# Designing a minibinder against a bacterial DUF4143 protein

A tryptophan near the target's C-terminus is the most distinctive residue of the site, a broad aromatic ring on a helix that also carries charged side chains. The target is a bacterial DUF4143 domain-containing protein, and the binder is a helical design of 81 residues. Every structure and outcome here is computed; none is measured.

Target sequence: MDTLVGFMLEPWRESKKRKAIATGKFYFFDPGVVNFLAGIRVVDRHSNHFGNYFETLIGHELRAYLSYSRTFDDLTFWRTDTGFEVDYLVGNHTAIEVKSKSHVTKDDLKGLMALGEEGVFKHFIMVSHDEVEKNDSGIHIIHWSTFLKRLWEKGLGE

Starting binder: QEEESEEKKEFKELAEILMIRLIFLYKRGKPHYAEHEVSFFLKLYFPDDEELMELFEKVLKAKNMEDFLKRLKKLFKKILQ

All mutations are in the binder. Each variant is compared with the baseline, the best design up to that point.

## 1. Y33P

Y33P is predicted to diminish binding greatly. Tyr33, on the binder's second helix, packs against target Tyr68 and hydrogen-bonds to it through the backbone. With proline, no reliable pose emerges. Proline lacks a backbone NH and can distort a helix, either of which might explain the loss.

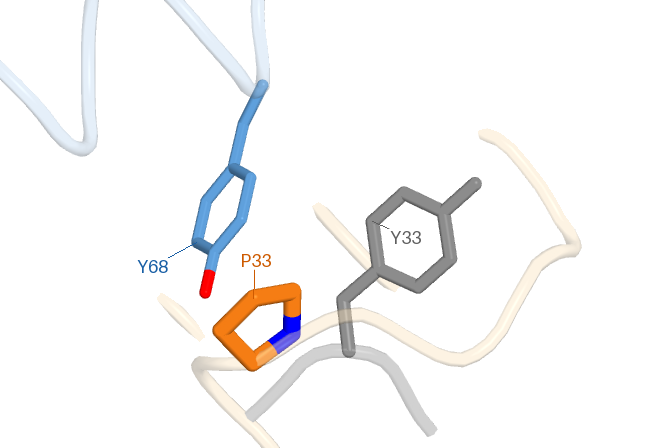
Y33P beside target Tyr68, overlaid on the earlier pose, with the old side chain gray, the new one orange and target residues blue. These views use one predicted model apiece and draw its polar contacts as dashes; the text follows the consensus of the predictions, so the two can differ.

## 2. F24Q

The F24Q variant is expected to be a far weaker binder. Phe24, on the first helix, nestles among target Tyr65, Tyr68, Ser69 and Trp152. Glutamine leaves the binding mode uncertain, probably because a polar amide is a poor substitute for a ring in this aromatic pocket.

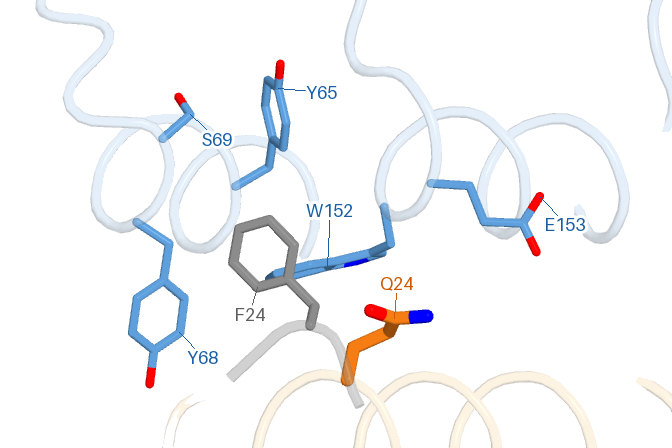
F24Q with target Tyr65, Tyr68, Ser69, Trp152 and Glu153.

## 3. E13Q

E13Q is predicted to diminish binding sharply. First-helix Glu13 lies against target Trp144 and Ser145 and forms a salt bridge with Lys149. The variant has no dependable pose. Glutamine keeps the shape but drops the charge, suggesting that the charge matters.

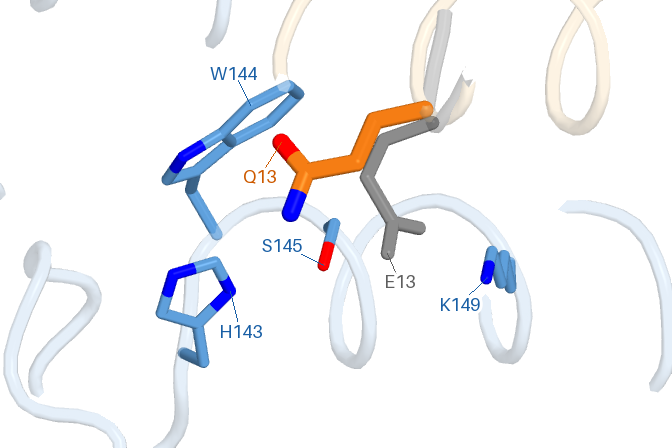
E13Q overlaid on the earlier pose, near target His143, Trp144, Ser145 and Lys149.

## 4. I17K/R21K/L44W

Together, I17K/R21K/L44W are expected to give a much weaker binder. On the first helix, Ile17 touches target Trp144 and Leu148, while Arg21 pairs with target Glu61 and rests on Trp152. Second-helix Leu44 meets target Ala38. The variant cannot be placed with confidence. Putting lysine against a hydrophobic patch may be costly, but any of these mutations could be responsible.

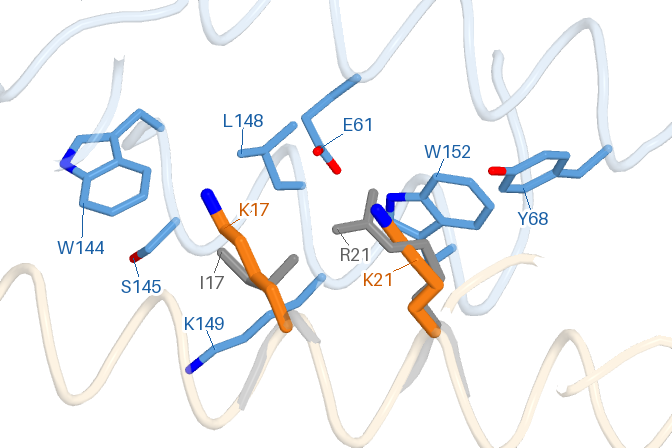
I17K and R21K overlaid on the earlier pose, near target Glu61, Trp144, Leu148 and Trp152.

## 5. E10V/K30Y/L44Q

E10V/K30Y/L44Q is predicted to boost binding and becomes the baseline. First-helix Glu10 pairs with target Arg45 and touches Trp144; in a shifted pose, valine packs on target Leu37 and Ala38 instead, a plausible match of nonpolar surfaces. Loop residue Lys30 has no lasting contact, whereas tyrosine hydrogen-bonds to target Arg70. Gln44 gives up leucine's contact with target Ala38. The gain cannot be assigned to any one mutation.

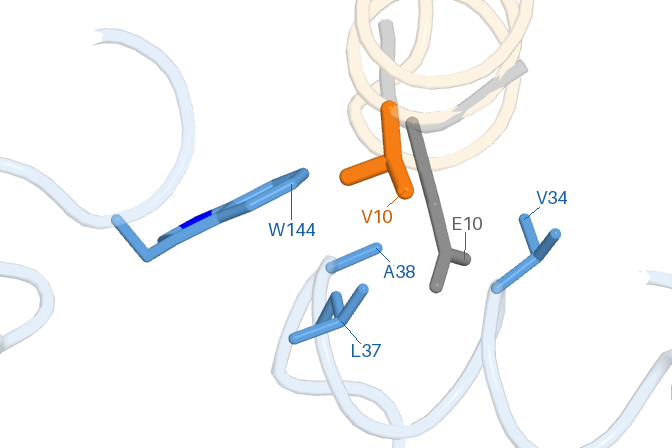
E10V with target Val34, Leu37, Ala38 and Trp144, the old binder overlaid on the new pose.

## 6. Y33D

With Y33D, the design is expected to be a stronger binder, and the mutation is kept. Tyr33 only grazes target Tyr68 by now, but aspartate both packs against it and hydrogen-bonds to it. Binder Tyr30 also reaches that ring, and binder Ile17 gains target Ser145. A short polar side chain seems to allow a closer fit.

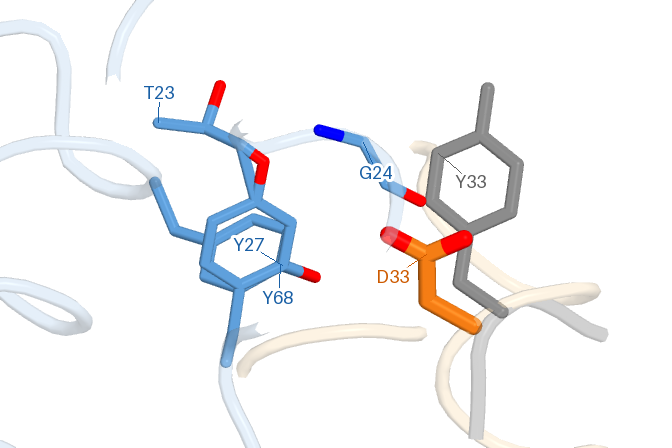
Y33D with target Thr23, Gly24, Tyr27 and Tyr68, the old binder overlaid on the new pose.

## 7. F24M

F24M is predicted to diminish binding greatly. Methionine retains target Trp152 but loses phenylalanine's contacts with Tyr65, Tyr68 and Ser69. The pose moves, and binder Asp33 loses its hydrogen bond. Hydrophobicity alone appears insufficient: a flexible chain does not fill the pocket as a flat ring does.

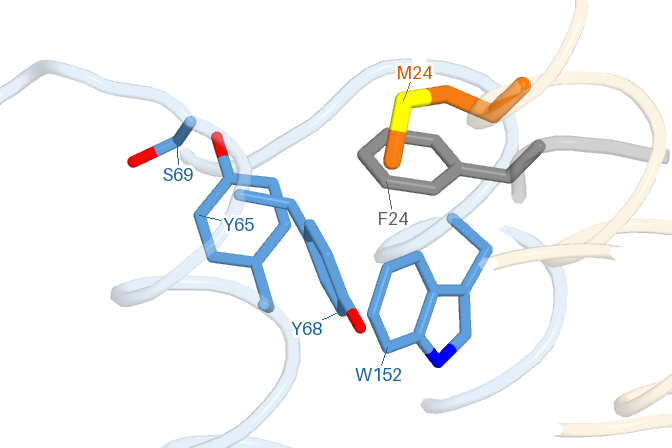
F24M among target Tyr65, Tyr68, Ser69 and Trp152.

## 8. R21A

A far weaker binder is expected from R21A. Alanine can supply neither arginine's salt bridge to target Glu61 nor its packing on Trp152, and no convincing pose remains. This position probably needs reach as well as positive charge.

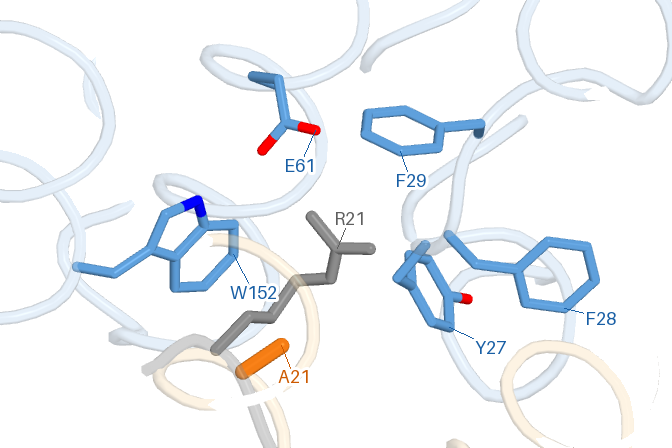
R21A overlaid on the earlier pose, near target Tyr27, Phe28, Phe29, Glu61 and Trp152.

## 9. F24I/D33N/F40L

The F24I/D33N/F40L variant is expected to be a much weaker binder. Isoleucine, like methionine, keeps only target Trp152 from the aromatic pocket. Asn33 preserves aspartate's contacts with target Tyr68, and second-helix position 40 has no lasting contact before or after. Losing Phe24 is the likeliest cause, though this variant does not isolate it.

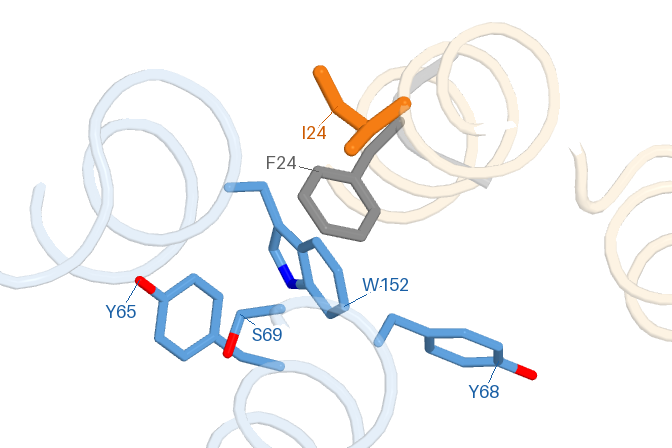
F24I among target Tyr65, Tyr68, Ser69 and Trp152.

## 10. E37G

E37G is predicted to diminish binding. Neither glutamate nor glycine holds a contact from this second-helix position, so direct interactions do not explain the result. Glycine may loosen the helix: the pose shifts, binder Asp33 loses its hydrogen bond, and binder Ile17 leaves target Ser145.

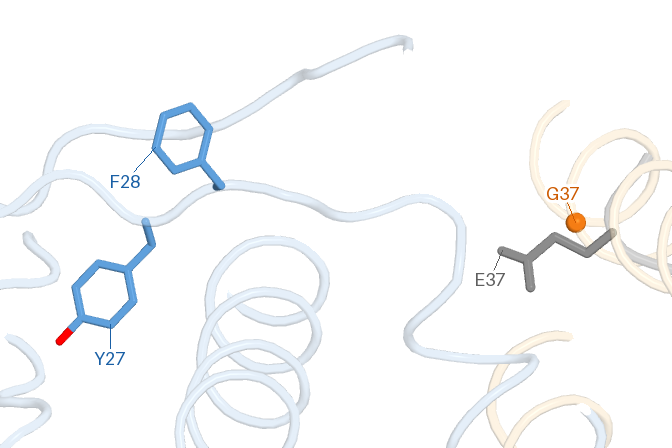
E37G near target Tyr27 and Phe28.

## 11. E16S

E16S is predicted to leave binding about the same and is not kept. First-helix Glu16 packs against target Lys149 and forms a salt bridge with it, while serine hardly reaches it. This pairing seems dispensable, perhaps because binder Glu13 also engages that lysine.

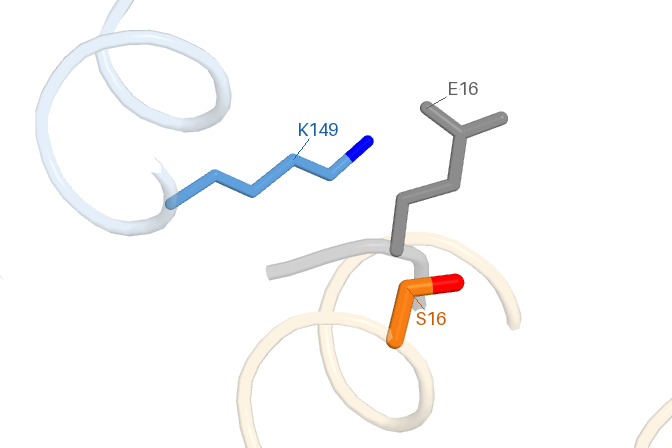
E16S beside target Lys149.

## 12. I20A

I20A is expected to make a stronger binder and joins the baseline. First-helix Ile20 touches target Lys149, Trp152 and Glu153; alanine keeps only Glu153. The pose shifts, bringing binder Val10, Phe11 and Leu14 onto target Val34, Phe29 and Phe28, respectively. Binder Glu13 and Ile17 leave target Trp144, and the Glu13 salt bridge to Lys149 breaks. Removing bulk apparently lets the helix settle onto a different hydrophobic surface.

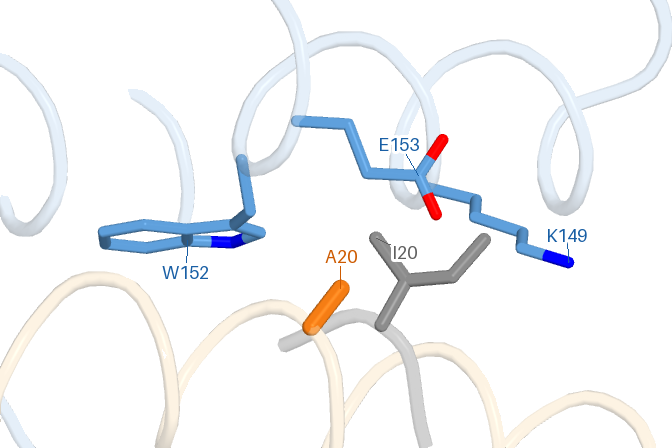
I20A with target Lys149, Trp152 and Glu153.

## 13. Q1G

Q1G is predicted to have little effect on binding, so the baseline stands. Neither residue engages the target from the binder's N-terminal loop. Contacts appear elsewhere, including binder Glu7 with target Asn35, but bring no clear benefit.

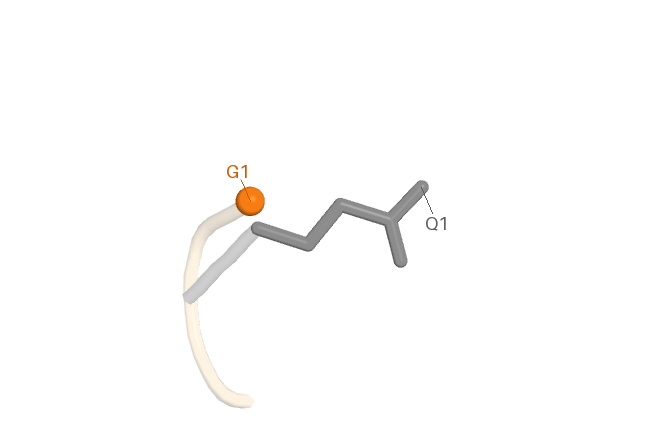
Q1G, with no target residue close enough to draw.

## 14. L14I/Y30L/Q44M

L14I/Y30L/Q44M is expected to yield a weaker binder. First-helix Leu14 contacts target Phe28, Phe29, Leu37 and Trp144, and isoleucine loses both phenylalanines. Leu30 still touches target Tyr68 but cannot make tyrosine's hydrogen bond to Arg70. Met44 loses glutamine's faint contact with target Phe29 and Pro31. The pose shifts, drawing binder Ile17 and Leu18 off target Phe26. Poorer packing on the phenylalanine loop and the missing hydrogen bond could both contribute.

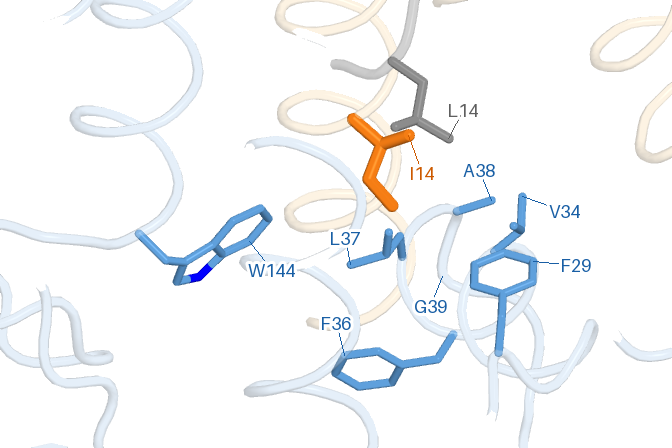
L14I near target Phe29, Val34, Leu37 and Trp144.

## 15. V10L/E13S/A15F

V10L/E13S/A15F, all on the first helix, is predicted to diminish binding severely. In a shifted pose, Leu10 trades valine's patch of target Val34, Leu37 and Ala38 for Ile40 and Trp144. Ser13 loses the salt bridge that Glu13 now makes with target Arg41. Ala15 brushes target Phe29, whereas Phe15 finds no stable partner. Added bulk and lost charge are both plausible causes.

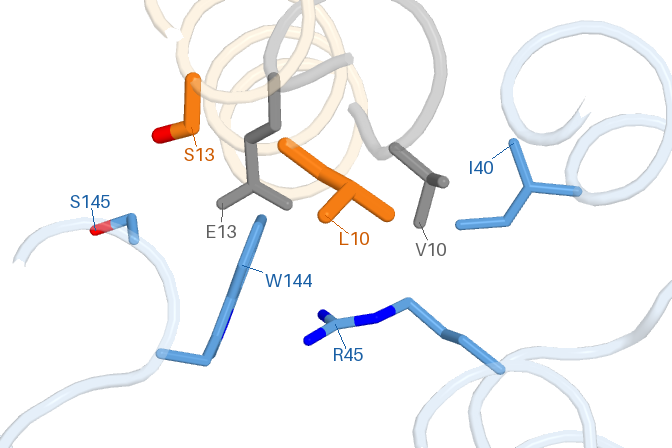
V10L and E13S with target Ile40, Arg45, Trp144 and Ser145, the old binder overlaid on the new pose.

## 16. E3L

E3L is expected to be neither a stronger nor a weaker binder, and is not kept. Glu3, in the N-terminal loop, has no lasting contact, while leucine packs on target Ala38. Binder Glu7 also gains target Val34 and Asn35. Extra contact at this edge seems to add little.

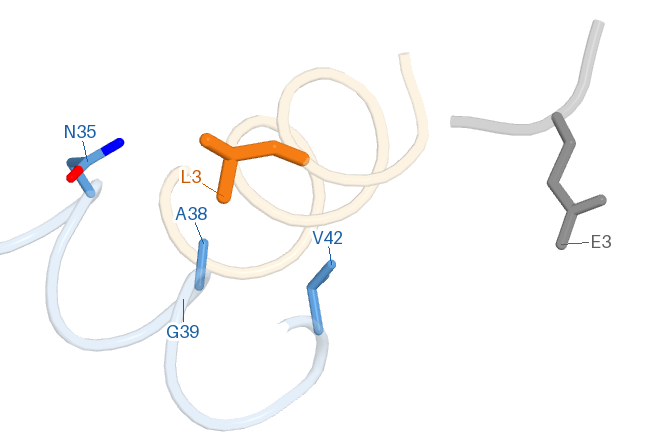
E3L with target Asn35, Ala38, Gly39 and Val42, the old binder overlaid on the new pose.

## What the target wants from a binder

The best design comes from variant 12 and carries E10V/I20A/K30Y/Y33D/L44Q. It is expected to be a far stronger binder than the start, and its interface is modelled with confidence.

Final binder: QEEESEEKKVFKELAEILMARLIFLYKRGYPHDAEHEVSFFLKQYFPDDEELMELFEKVLKAKNMEDFLKRLKKLFKKILQ

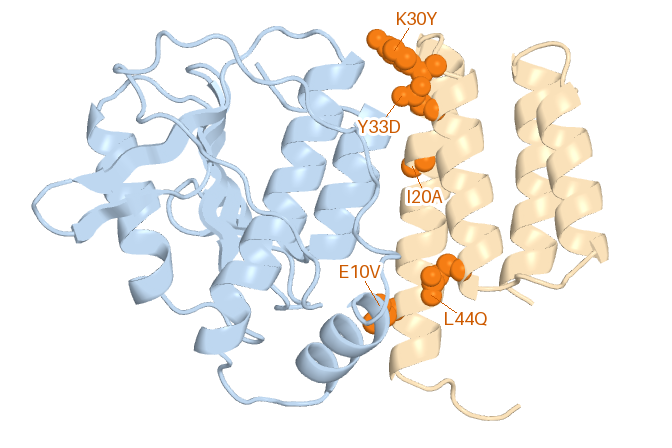
The final complex, target pale blue and binder pale orange, with side chains that differ from the start as orange spheres.

The predictions favor a first helix anchored by an aromatic ring at binder position 24, among target Tyr65, Tyr68, Ser69 and Trp152. They also favor arginine at 21, reaching target Glu61 and Trp152, and an acid at 13, which ends up paired with target Arg41. Position 20 does better with small alanine, and position 33 with short, polar aspartate beside target Tyr68.

Binder Val10, Leu14 and Ile17 form a nonpolar strip across target Leu37, the loop from Phe26 to Phe29, and Leu148, while binder Tyr30 hydrogen-bonds to target Arg70. These preferences are less certain, because those positions change only in combination.

The predictions argue against replacing the ring at 24, truncating Arg21, neutralizing Glu13, or putting proline at 33 or glycine at 37. Binder positions 1, 3 and 16 tolerate the mutations tried. Above all, they favor side chains that let the whole helix sit well, even at the cost of a local contact.